The target is Peptidase C39 bacteriocin processing, from unclassified Hydrogenobaculum, possibly a single domain of it.

Target sequence: MKRIIFATIFIIFLSYGGQFCSHLNVTFIKQKENLCGPVAVEEILMFYKDKKPFNNIVKAVYTPSIEESLITDIQDYFEKEGFKTKYIRSINAIKHQIKKCRPVIALLDMGNFLVSIPHYVVITGFNEKGFFMNDGYKKDRFMSFKDFKKRFKSMGNVALVAYKENK

Starting binder sequence: MIPKALLRFLVHQMTRMNAIRENLIGDPDFSLSEEEEDELFALAKKLYEIVKELLKKAKDPNDKKLLKKLAKFYKKYIEWMRRRRRRRR

All structures and binding outcomes here are computed predictions, not measurements.

Trial 1 makes two mutations in the binder's first helix, K4→H and V11→Y, and predicted affinity falls sharply. In the starting design, K4 forms a salt bridge with target E67 and leans on I66, while V11 rests against target I66 and L70. The variant has no reliable binding pose. Histidine is mostly uncharged and tyrosine is much bulkier than valine, so either could be responsible.

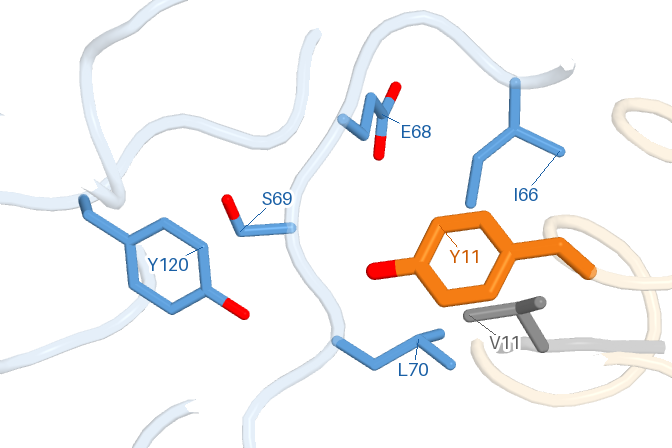
Binder V11→Y beside target I66, L70 and Y120, with the old side chain gray, the new one orange and target residues blue. Here and below, any dashes link polar atoms that lie close in one sampled model; some don't hold up in repeat predictions, and the text doesn't count them.

Trial 2 tests E39→K, in the second helix, and predicted affinity rises. Neither side chain keeps a steady contact with the target, so the contacts cannot explain the gain. K39 is carried forward into the running best.

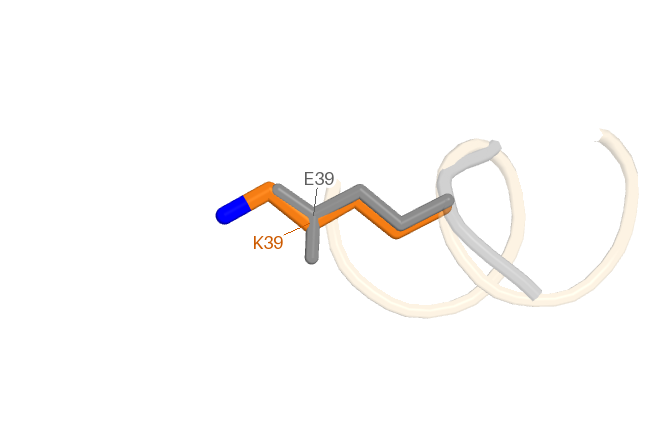
Binder E39→K, with no target residue near enough to draw.

With F30→L and L66→F in trial 3, predicted affinity drops steeply. Binder F30, in a loop, lies against target R89, a contact leucine loses. In the third helix, F66 keeps leucine's contacts with target T63 and L70 and adds I66, but binder K4, M14 and N62 each lose packing. The larger ring may push its neighbors away, though the loop mutation could matter as much.

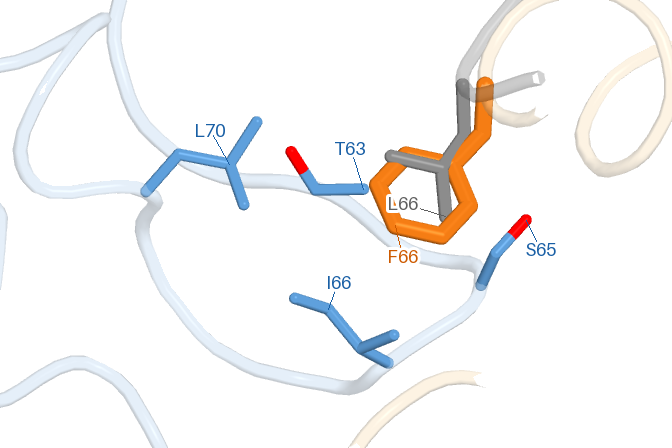
Binder L66→F with target T63, S65, I66 and L70.

Trial 4 combines N18→K, E22→D and D63→I. Predicted affinity falls a long way, and no dependable pose emerges. In the running best, binder N18 touches target T72 and hydrogen-bonds to Y87, E22 lies against that same tyrosine, and D63 hydrogen-bonds to target S65. Isoleucine has no polar side chain to offer there, but we cannot separate the three effects.

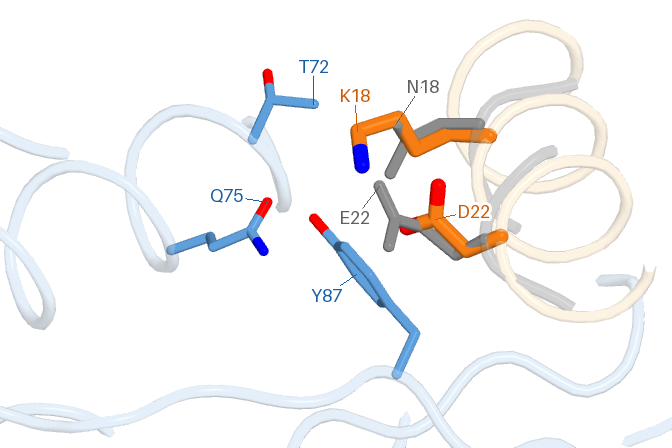
Binder N18→K and E22→D near target T72, Q75 and Y87.

In trial 5, T15→V and N18→Y bring a large fall in predicted affinity. Binder T15 sits against target I71 and V158, a hydrophobic spot that would seem to suit valine. Yet with valine there and a large ring one helical turn away, the binder finds no convincing pose.

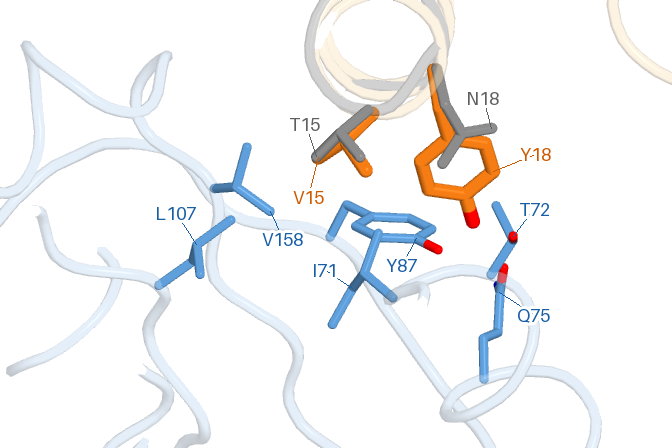
Binder N18→Y and T15→V, laid onto the earlier design's pose, with target I71, T72, Q75, Y87 and V158.

Trial 6 takes N18→Y alone, and predicted affinity falls, though less severely. Tyrosine still touches target T72 and Y87, but its hydrogen bond goes to Q75 instead of Y87. That exchange apparently does not pay in this sequence. The comparison also suggests that valine at binder position 15 deepens the loss in trial 5.

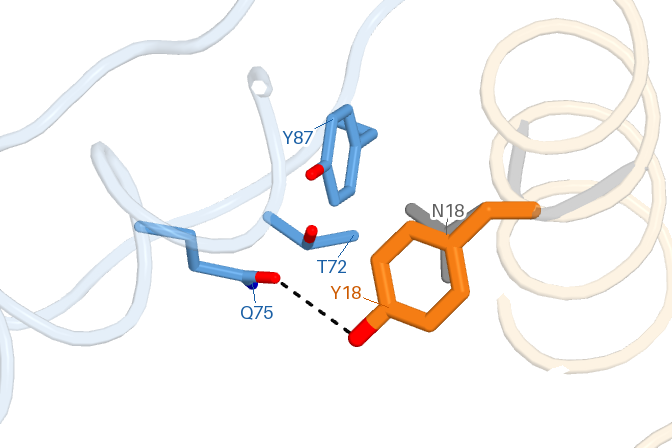
Binder N18→Y with target T72, Q75 and Y87.

Trial 7 introduces N18→Q, A19→N and N23→R, and predicted affinity is much lower. Binder A19 only grazes target V158, and N23 rests on target R89. All three replacements are larger, and the new arginine would approach another positive charge. Crowding and repulsion are both plausible, but there is no trustworthy pose to inspect.

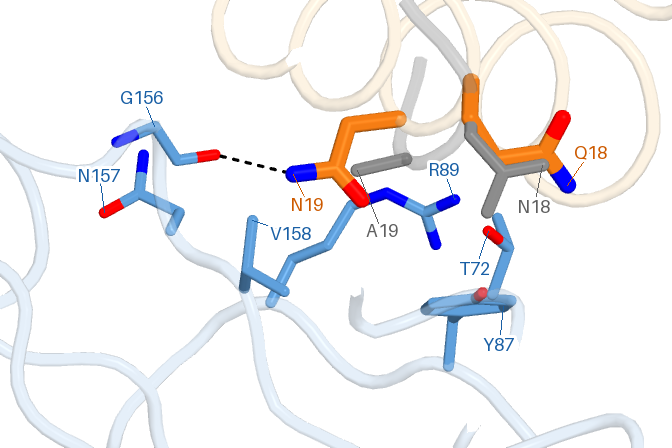
Binder N18→Q and A19→N near target T72, Y87, R89 and V158.

For K69→R, in trial 8, predicted affinity falls sharply. Both side chains form a salt bridge from the third helix to target D73. Elsewhere, binder K4 gains packing on target E67, while N18 loses its hold on target T72 and Y87. Arginine's broader tip may shift how the binder sits, so preserving a charge need not preserve an interface.

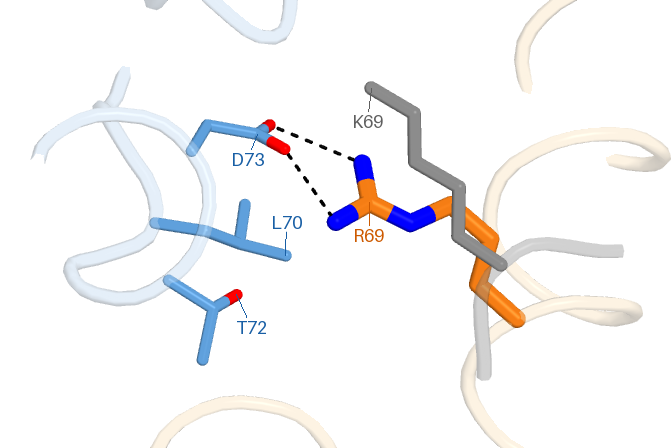
Binder K69→R with target L70, T72 and D73.

Trial 9 brings together M14→H, E22→I and N62→I. Predicted affinity plunges, and the pose becomes uncertain. Binder M14 had covered target L70, E22 had touched Y87, and N62 had met P64 while bonding through the backbone to S65. Polar histidine may be a poor partner for leucine, but it is not tested alone.

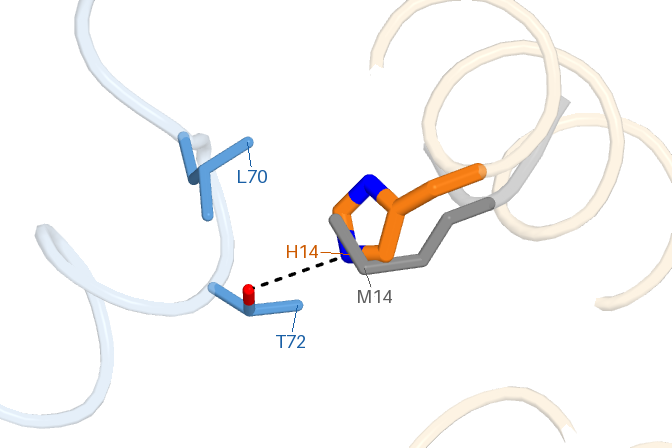
Binder M14→H beside target L70 and T72.

L7→N and F30→M make up trial 10, where predicted affinity falls heavily. Binder position 7 only brushes target I66 with either side chain. Methionine at 30 loses the contact with target R89, as leucine did, and binder N62 and D63 lose their backbone hydrogen bonds to target S65. An aromatic face may suit that arginine best, although both replacements of F30 come with another mutation.

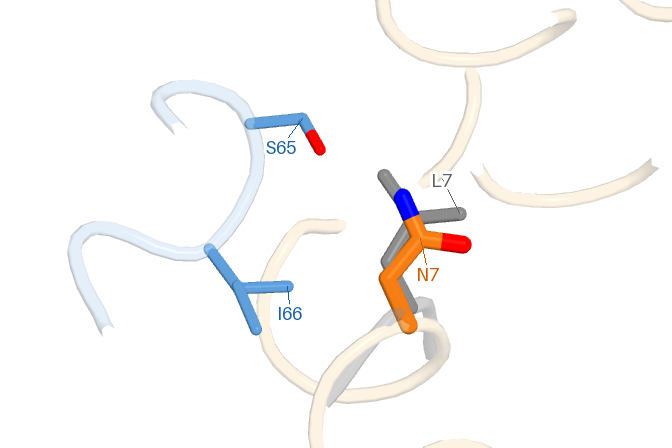
Binder L7→N near target S65 and I66.

In trial 11, with H12→K and N23→S, predicted affinity rises. Binder H12 has no steady contact in the running best, whereas the longer lysine reaches target M155 and hydrogen-bonds to the backbone of S154. Serine at 23 retreats to a light touch on target R89, and binder K4 and M14 lose some packing. Lysine's reach is a reasonable explanation, but the credit belongs to the pair, and both are kept.

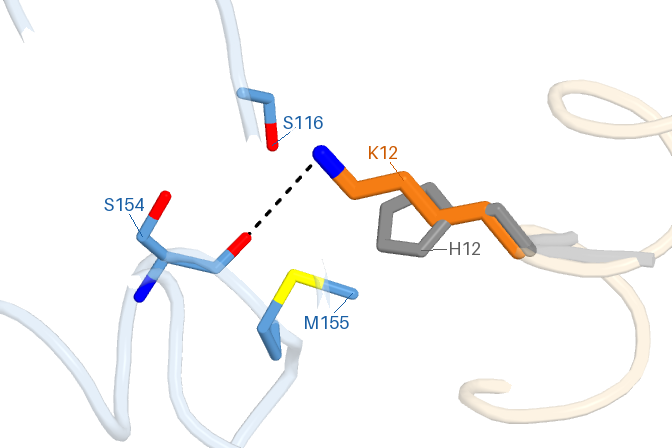
Binder H12→K with target S116, S154 and M155.

Trial 12 pairs N18→Y with N62→Y, and predicted affinity falls markedly. Binder Y18 again trades the hydrogen bond to target Y87 for one to Q75, and lies against T72 and Y87. Y62 preserves asparagine's contacts with target P64 and the S65 hydrogen bond. These contacts do not account for so large a loss.

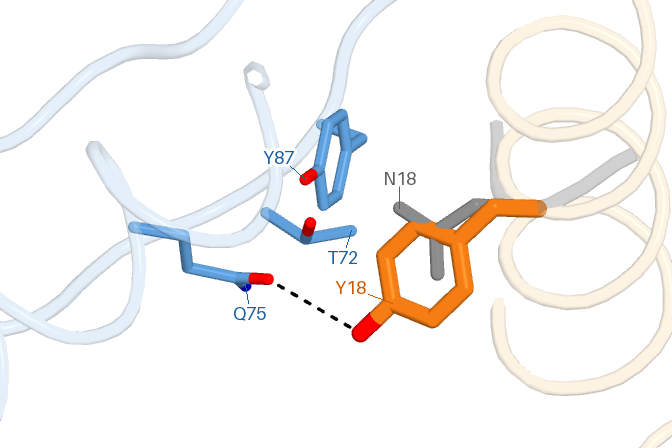
Binder N18→Y among target T72, Q75 and Y87.

Predicted affinity also drops far in trial 13, with R8→Y and A19→Q. Binder R8 does three jobs: it packs against target I66, hydrogen-bonds to its backbone and forms a salt bridge with E67. Tyrosine retains only the packing. Q19 adds hydrogen bonds to the target backbone at I88 and N157, and binder D27 gains a salt bridge to R89, but these perhaps cannot make up for the lost arginine.

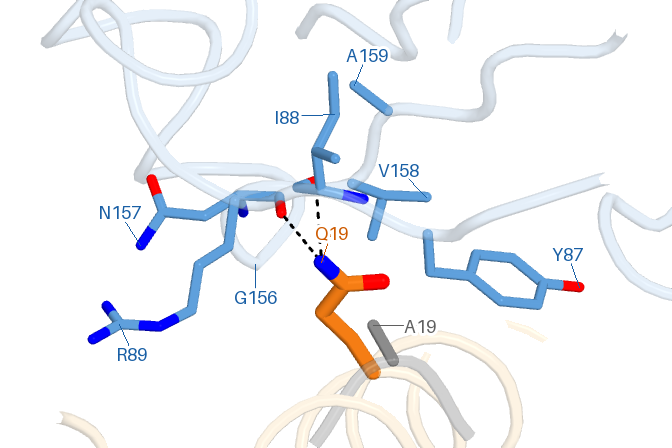
Binder A19→Q with target I88, R89, N157 and V158.

Trial 14 applies N18→Y, L40→E and N62→Y, and predicted affinity rises. Binder Y18 now nestles among target I71, T72, Q75 and Y87, hydrogen-bonding to Q75, while Y62 keeps asparagine's contacts. Binder A19 gains packing on target Y87 and K69 on D73, although T15 leaves V158.

The only difference from trial 12 is L40→E, in the second helix, where neither side chain steadily contacts the target. Its benefit alongside the two tyrosines is presumably indirect, perhaps through how the helices settle. All three mutations join the running best.

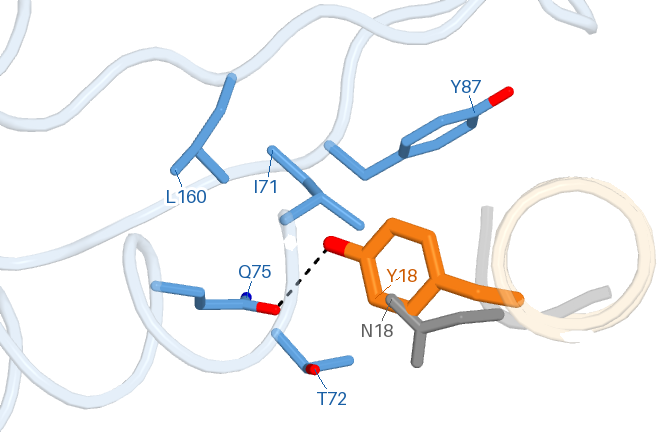
Binder N18→Y with target I71, T72, Q75, Y87 and L160.

Y18→M, E22→W and S23→L, in trial 15, send predicted affinity steeply down. Methionine keeps target T72 and Y87 but gives up I71 and Q75. Tryptophan adds a contact with target K86, while leucine replaces the hydrogen bond S23 now makes to R89 with simple packing. Binder F30 also loses R89. This patch may need polar partners as well as hydrophobic cover.

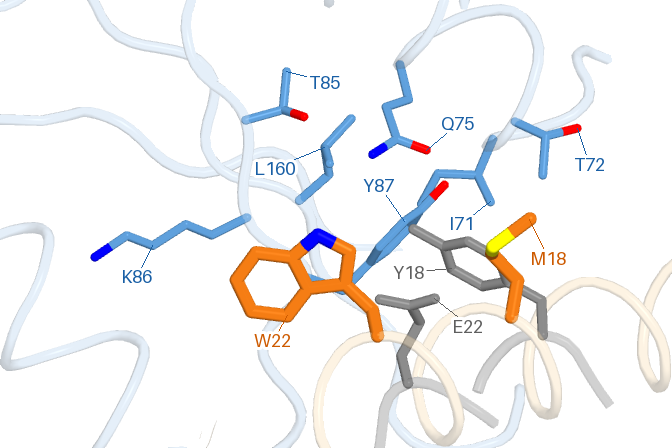
Binder Y18→M and E22→W near target I71, T72, Q75, K86 and Y87.

Trial 16 makes E22→R, Y62→T and D63→L, and predicted affinity falls substantially. Binder R22 still touches target Y87 and T62 still touches P64, but positions 62 and 63 lose all their hydrogen bonds to target S65. Binder Y18 also loses packing on Q75. Releasing the S65 loop is a likely cause, though no mutation is isolated.

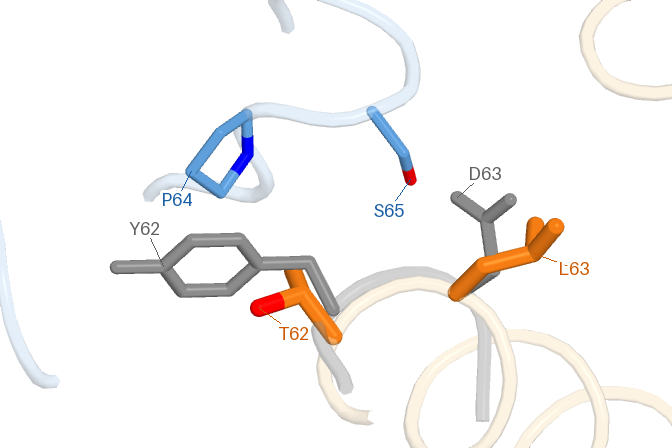
Binder Y62→T and D63→L beside target P64 and S65.

The best design overall comes from trial 14 and carries H12→K, N18→Y, N23→S, E39→K, L40→E and N62→Y. Its predicted affinity is far above that of the start, and its interface is modelled with confidence.

Final binder sequence: MIPKALLRFLVKQMTRMYAIRESLIGDPDFSLSEEEEDKEFALAKKLYEIVKELLKKAKDPYDKKLLKKLAKFYKKYIEWMRRRRRRRR

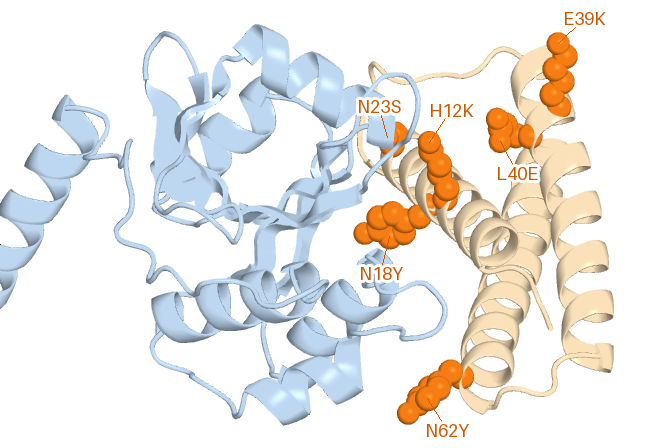
The final complex, with the target pale blue, the binder pale orange and side chains that differ from the start as orange spheres.

So what does this target want? Along its loop from T63 to L70, the predictions favor positive binder residues, K4 and R8, facing E67, and modestly sized hydrophobics, V11 and L66, on L70. They favor hydrogen bonds from binder positions 62 and 63 to target S65, and lysine over arginine at 69, opposite target D73.

Around target Y87 and R89, they favor small residues at binder positions 19 and 23, glutamate at 22, aspartate at 27 and phenylalanine at 30. Tyrosine at 18 is favored only in the design that also has E40. Lysine at 12 comes with a gain, although its contacts do not persist in the final model.

The predictions argue against adding bulk beside target I66 and L70, or removing the polar partners of S65, E67 and R89, with the caution that most of these mutations are tested in groups. They also reward attention to binder positions 39 and 40, which affect predicted affinity without steadily touching the target.